# Engineering a nanobody against a mussel esterase domain

The surface covered by this nanobody comprised parts of two helices, a short strand and the adjoining loops, with hydrophobic side chains lying among histidines and glutamates. It belonged to an SGNH hydrolase-type esterase domain-containing protein from *Mytilus coruscus*. All structures and outcomes described here were predicted by computation, and none was measured.

Target sequence: MGLKDLESTIRKLLKYEKPPKYVVLHIAGNDLGETKVGYLRNEIKATLEKVHSYLPNSSIVWSQILPRTHWRYSESHDCMMTSRLRINSAIASFVLQHEGHYIKYPDILPNSTFLKEYGVHLTDLGNDIFLNNLQGALEMFICSGSSTYPDNFGSMHIS

Starting nanobody: QVQLVEYGGGSVQAGGYLRLSCVASGSIFNAPVMGWYRQAPGKERELVASITRSGSTNYADSVKGRFTISRDNAKNTVYLQMNSLKPEDTAVYYCAAHPGFNPNRRYWGQGTQVTVSS

Residues are numbered sequentially along each chain, without an antibody numbering scheme. At the start, the binder's first two binding loops, CDR1 and CDR2, lay mainly along the target helix carrying Glu49, His52 and Tyr54. In CDR3, Phe101 reached between that helix and the one bearing target Phe94, Val95 and His98. Each variant was built from, and compared with, the best design so far, called the template. All mutations were in the binder.

## Variant 1

Ser56Ile, Tyr59Phe and Arg106Lys were evaluated together, and the predicted effect on binding was strongly unfavorable. In CDR2, Ser56 had rested against target Lys50, while Tyr59 had no consistent partner. In CDR3, Arg106 had hydrogen-bonded to target Asn57. The shorter lysine may have missed that bond, but the variant could not be placed reliably, and no single mutation could be blamed. The starting design remained the template.

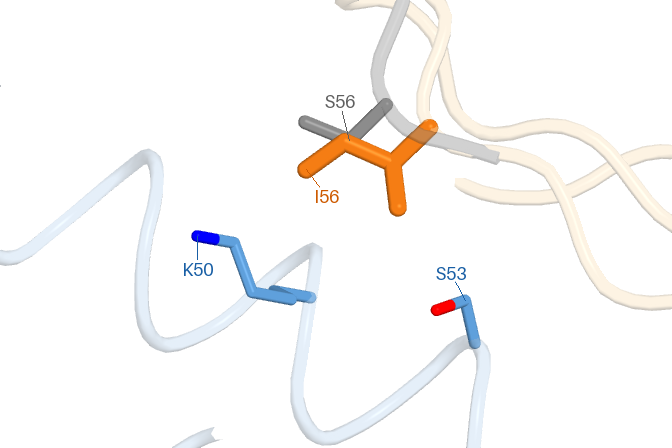
Ser56Ile near target Lys50 and Ser53, with the old side chain in gray, the new one in orange and target residues in blue. The close-ups each come from a single predicted structure, whose polar contacts are dashed; some don't hold up in repeat predictions, and the text doesn't count them.

## Variant 2

Arg53Ile and Pro103Ser, when placed in the template, left predicted binding about where it was. In CDR2, isoleucine kept contact with target Glu49 but gave up arginine's salt bridge to it and hydrogen bond to target His98. In CDR3, serine lost contact with target Ser59 but bonded to the backbone of target Asn57.

Binder Thr52 and Ser54 gained hydrogen bonds to Glu49, while binder Ser50 and Asn58 lost theirs to target Ser53. Gains and losses may have balanced, and neither mutation was kept.

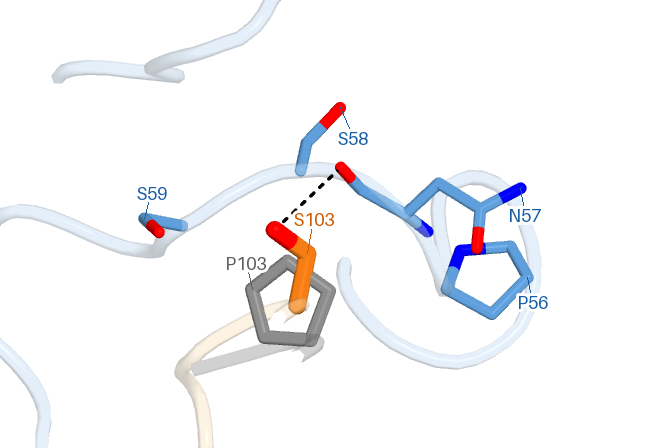
Pro103Ser beside target Pro56, Asn57, Ser58 and Ser59.

## Variant 3

The next mutation was Pro32Leu, and predicted affinity improved. This CDR1 proline had touched target Glu49 and His98. Leucine retained both contacts and also reached target Phe94. Its longer side chain plausibly buried more hydrophobic surface, outweighing hydrogen bonds lost by binder Ser50 and Arg53. This variant became the template.

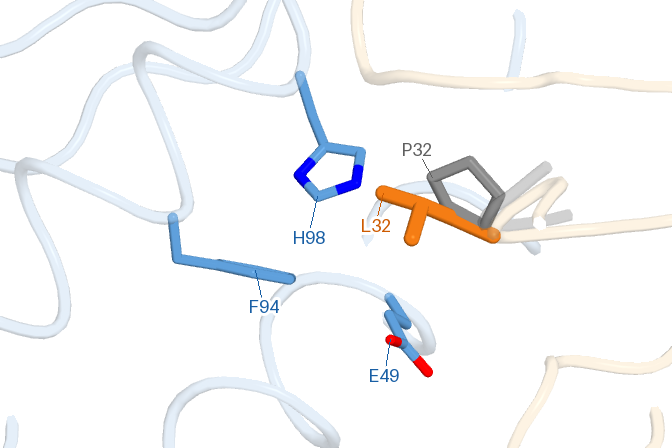
Pro32Leu with target Glu49, Phe94 and His98.

## Variant 4

Following Leu32Asp, the complex was predicted to be far less stable. No dependable binding geometry emerged, but leucine's surroundings suggested a reason: aspartate would remove nonpolar contact with target Phe94 and bring a negative charge near target Glu49. Leu32 was retained.

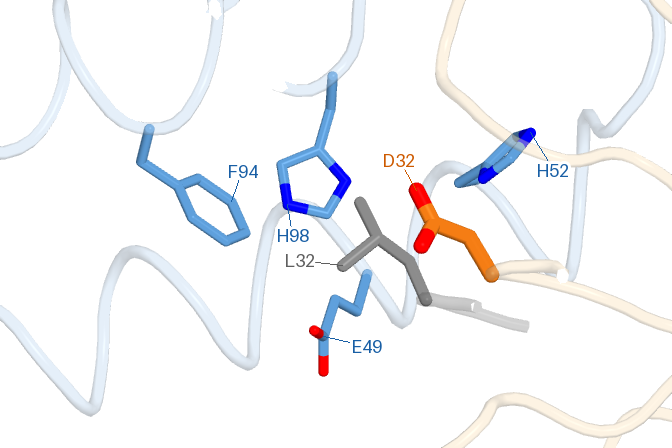
Leu32Asp near target Glu49, His52, Phe94 and His98.

## Variant 5

With Val33Ile, Phe101Leu and Arg106Glu, the nanobody was predicted to rank far below the template as a binder. Val33 in CDR1 had touched target Ser53, and Phe101 had occupied a pocket lined by target Leu48, His52, Ile60, Phe94, Val95 and His98. Leucine would fill less of this pocket, and glutamate could not replace Arg106 as a hydrogen-bond donor to target Asn57. These remained possibilities, since the variant's placement was uncertain. All three mutations were discarded.

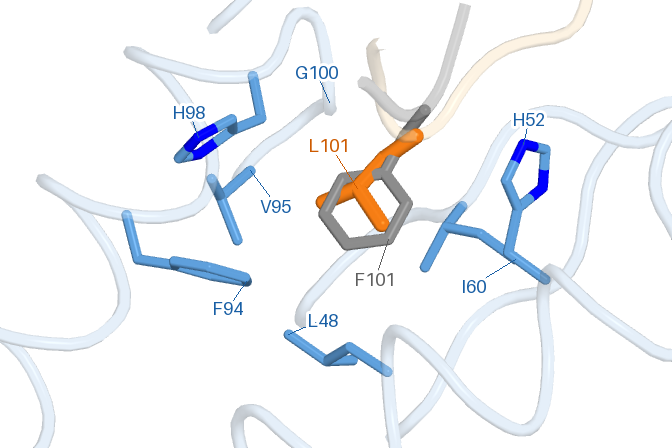
Phe101Leu among target residues including Leu48, His52, Ile60, Phe94 and Val95.

## Variant 6

Thr52Gly, Ser56Val and Asn102Arg were assessed as a set, and the binding prediction was markedly unfavorable. In the template, Thr52 leaned on target Glu49, Ser56 grazed target Lys50, and Asn102 in CDR3 lay against target Glu99. Glycine may have loosened CDR2, and any attraction between arginine and Glu99 was apparently insufficient. With no credible model of the complex, the cause stayed unresolved. The template was unchanged.

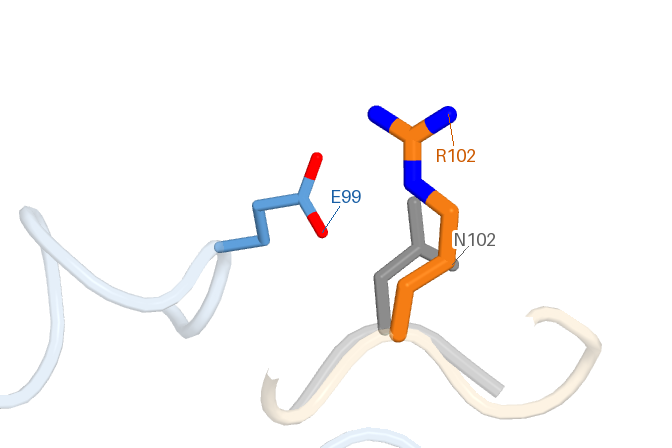
Asn102Arg beside target Glu99.

## Variant 7

Introducing Asn102Trp, Pro103Asp and Arg106Tyr shifted predicted binding sharply for the worse. The original CDR3 residues had met target Glu99 and the stretch from Asn57 to Ser59, whereas their replacements could not be positioned with confidence. Adding two bulky rings and removing a rigid proline may have disturbed the loop that presented Phe101. None was carried forward.

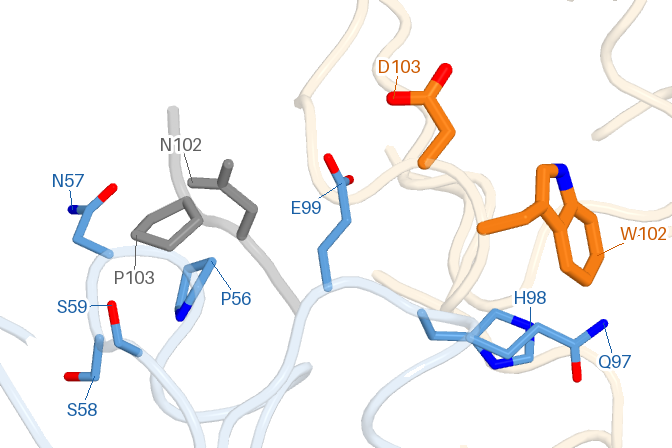
Asn102Trp and Pro103Asp, overlaid on the template's pose, near target Pro56 to Ser59 and Gln97 to Glu99.

## Variant 8

Asn102Thr came next, and predicted affinity was essentially maintained. Threonine, also small and polar, lay against target Glu99 as asparagine had. Binder Phe101 and Arg106 gained hydrogen bonds to the backbones of target Ile60 and Pro56, respectively, without evident benefit. The template kept Asn102.

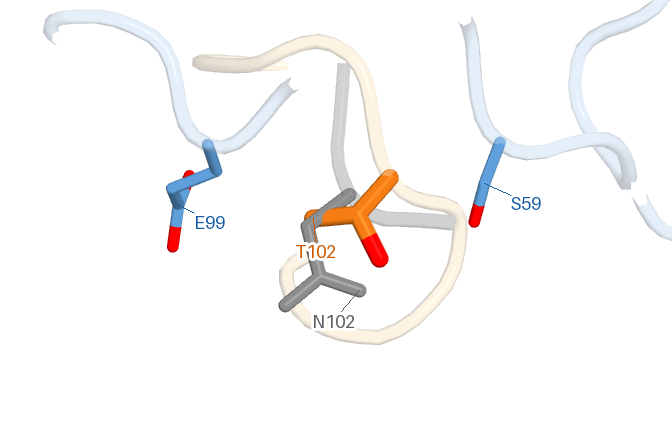
Asn102Thr with target Ser59 and Glu99.

## Variant 9

After His98Ile, the computed stability of the complex fell steeply. The binder's His98, in CDR3, had only brushed target His52 and Pro56, and the isoleucine variant yielded no trustworthy arrangement. Such light contacts did not explain so large a loss, although histidine may have supported the loop's shape. It was retained.

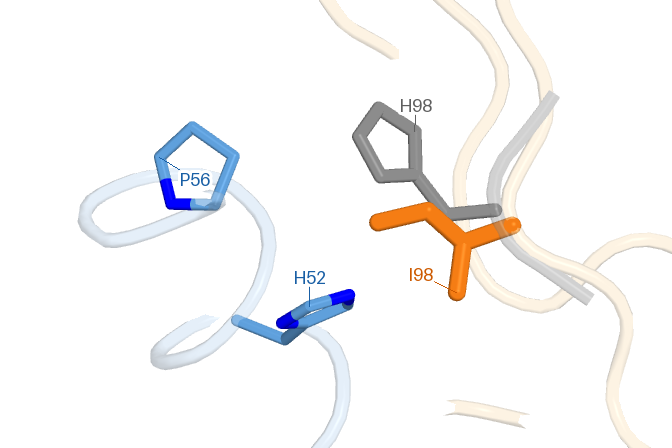
Binder His98Ile, superimposed on the template's pose, near target His52 and Pro56.

## Variant 10

With Ser54Glu and Phe101Leu, the variant ranked below the template in predicted binding. Ser54 in CDR2 had skimmed target Ala46 and Glu49, and glutamate now placed a like charge beside the latter. Leu101 kept the backbone hydrogen bond to target His98 but lost packing against Leu48, His52, Phe94 and His98 in the target pocket. Repulsion and poorer filling probably both contributed, despite a new hydrogen bond between binder Asn58 and target Arg11. Both mutations were dropped.

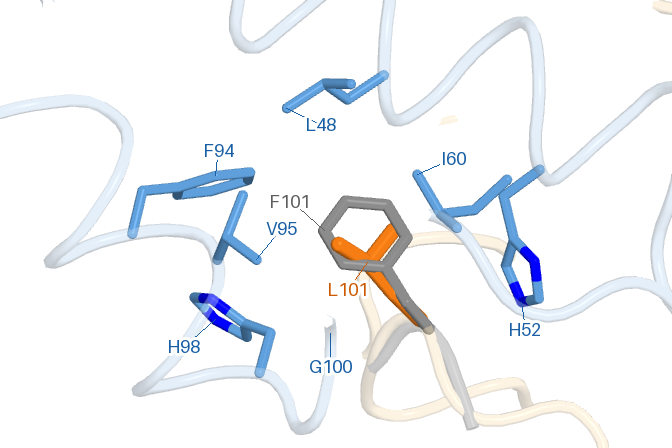
Phe101Leu with target Leu48, His52, Ile60, Phe94, Val95, His98 and Gly100.

## Variant 11

Thr52Leu, Ser54Thr and Phe101Met were evaluated jointly, and their expected effect on binding was highly unfavorable. The first two enlarged side chains next to target Glu49, and the third exchanged the pocket's flat aromatic occupant for a flexible chain. Crowding or a looser fit could have been responsible, but the new contacts could not be established. The template stood.

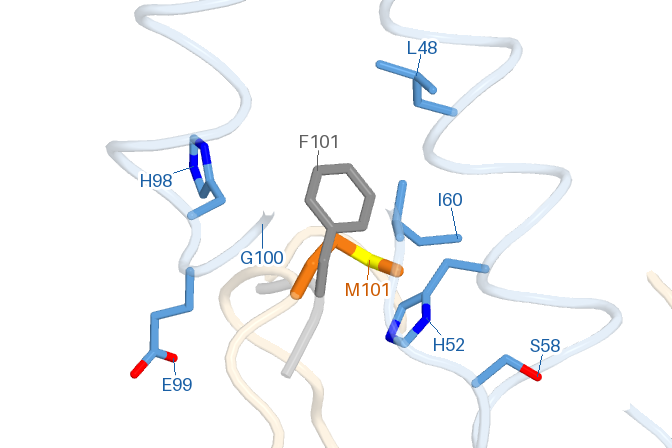
Phe101Met, laid onto the template's pose, near target residues including Leu48, His52, Ile60 and His98.

## Variant 12

Val33Trp, when placed in the template, shifted modelled binding unfavorably. Valine had touched target Ser53, whereas tryptophan reached target His52 and Pro56. Binder His98 gained a hydrogen bond to His52, but the backbone of binder Gly100 lost its own. Binder Leu32 also parted from target Phe94, and Phe101 from target Val95. The large ring seemed to make contacts at its neighbors' expense, and Val33 stayed.

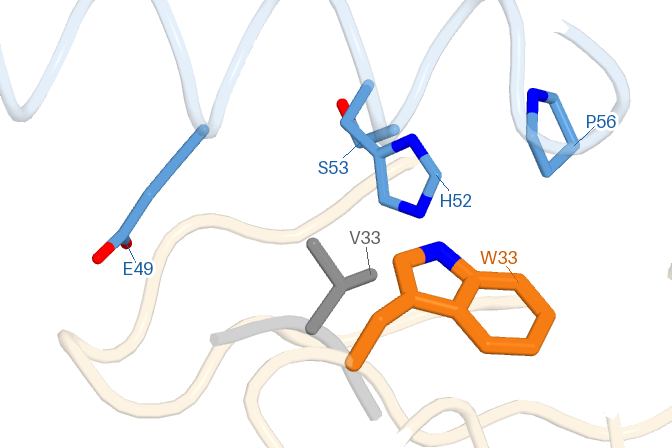
Val33Trp beside target Glu49, His52, Ser53 and Pro56.

## Variant 13

Asn58Leu and Asn104Asp were made together, and computed affinity improved. In CDR2, Leu58 lay against target Tyr54 as asparagine had, perhaps offering the ring a better nonpolar partner. Binder Ser54 also settled against target Ala46. Position 104 in CDR3 had no persistent target contact before or after, though an indirect contribution could not be excluded. Both mutations entered the template.

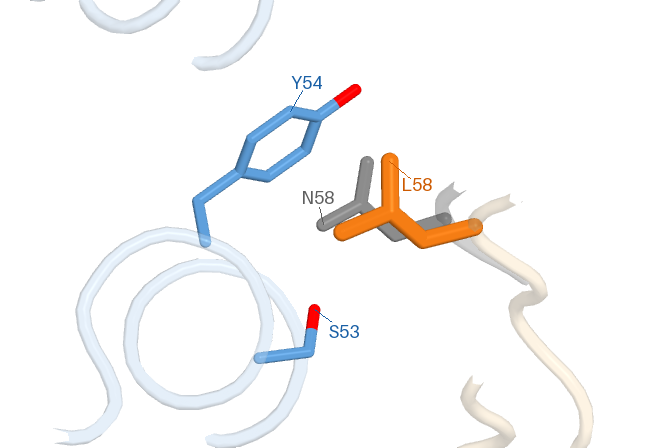
Asn58Leu with target Ser53 and Tyr54.

## Variant 14

Following Leu58Phe and Phe101Asp, the complex was expected to be much less stable. No reliable bound structure was obtained. Burying a carboxylate in the largely hydrophobic pocket of Phe101 would be costly and seemed the likelier cause, although the larger residue at 58 might also have crowded target Tyr54. Neither mutation was kept.

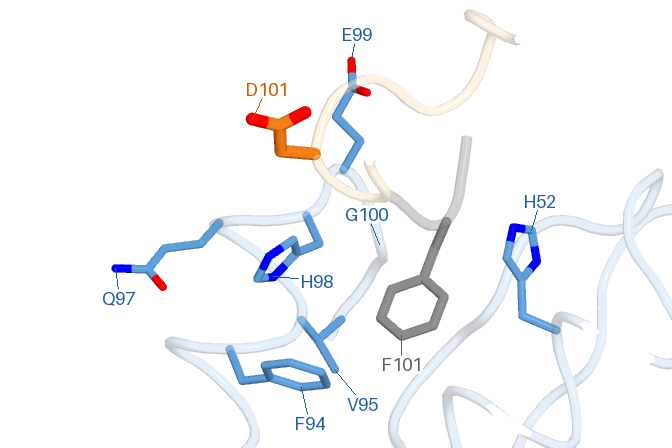
Phe101Asp, overlaid on the template's pose, near target residues including His52, Phe94, Val95 and His98.

## Variant 15

With Pro99Val, Asn102Thr and Arg105Ser, the nanobody was predicted to rank above the template as a binder. All three lay in CDR3. Val99, like proline, only grazed target His98, and Thr102 preserved contact with target Glu99. Ser105 replaced arginine's packing and salt bridge with a hydrogen bond to that glutamate.

Binder Phe101 regained its backbone bond to target Ile60, but Asn102Thr alone had done this in an earlier template without clear benefit. The gain therefore probably involved the other mutations or the combination. All three were carried forward.

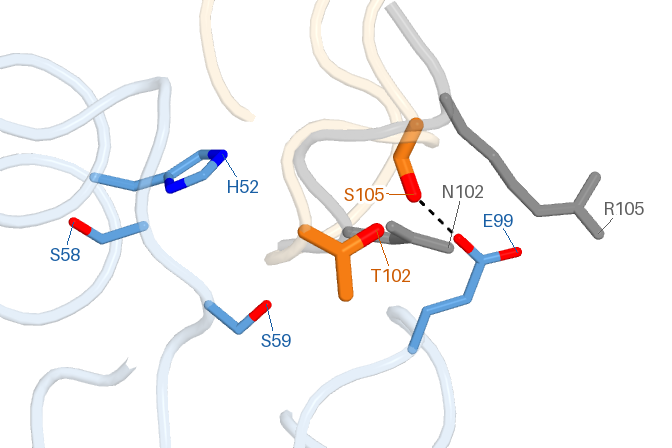
Asn102Thr and Arg105Ser with target His52, Ser58, Ser59 and Glu99.

## Variant 16

Arg53Ser was evaluated alone, and the predicted effect on binding was roughly neutral. Serine formed a hydrogen bond to target Glu49 in place of arginine's salt bridge, suggesting that a positive charge was dispensable here. The template retained Arg53.

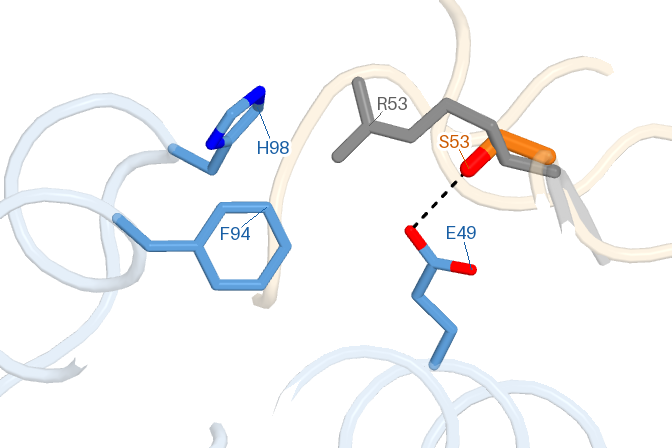
Arg53Ser near target Glu49, Phe94 and His98.

## The resulting design

Variant 15 was the best overall, carrying Pro32Leu, Asn58Leu, Pro99Val, Asn102Thr, Asn104Asp and Arg105Ser. It ranked far above the starting nanobody in predicted binding, and its interface was modelled with moderate confidence.

Final sequence: QVQLVEYGGGSVQAGGYLRLSCVASGSIFNALVMGWYRQAPGKERELVASITRSGSTLYADSVKGRFTISRDNAKNTVYLQMNSLKPEDTAVYYCAAHVGFTPDSRYWGQGTQVTVSS

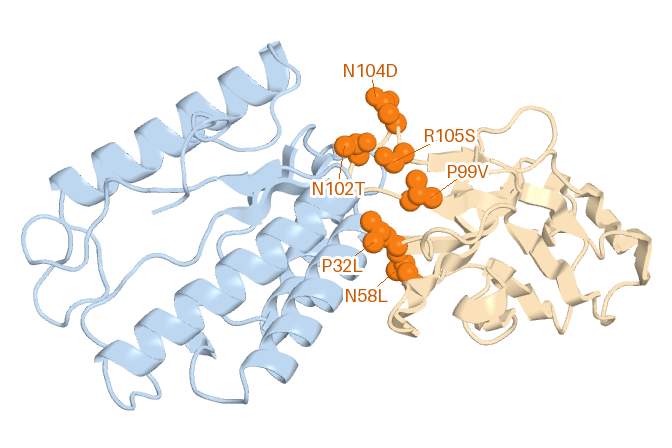
The final complex, with the target in pale blue, the binder in pale orange and side chains that differ from the start as orange spheres.

## What this target wants from a binder

The predictions favored phenylalanine at binder position 101, filling the pocket between the helices while its backbone bonded to target Ile60 and His98. Every variant replacing it fared worse, although each carried other mutations. Leucine at 32, reaching target Phe94, gave the only gain traced to a single mutation. Leucine at 58, against target Tyr54, was favored together with Asp104, as was the CDR3 combination of Val99, Thr102 and Ser105.

Target Glu49 and Glu99 appeared adequately served by small polar partners, without salt bridges. The predictions disfavored acidic residues near Glu49, most clearly at binder position 32, as well as tryptophan at 33 and isoleucine at 98. On the weaker evidence of combined mutations, they also favored retaining binder Thr52 against target Glu49 and binder Arg106 as a hydrogen-bond donor to target Asn57.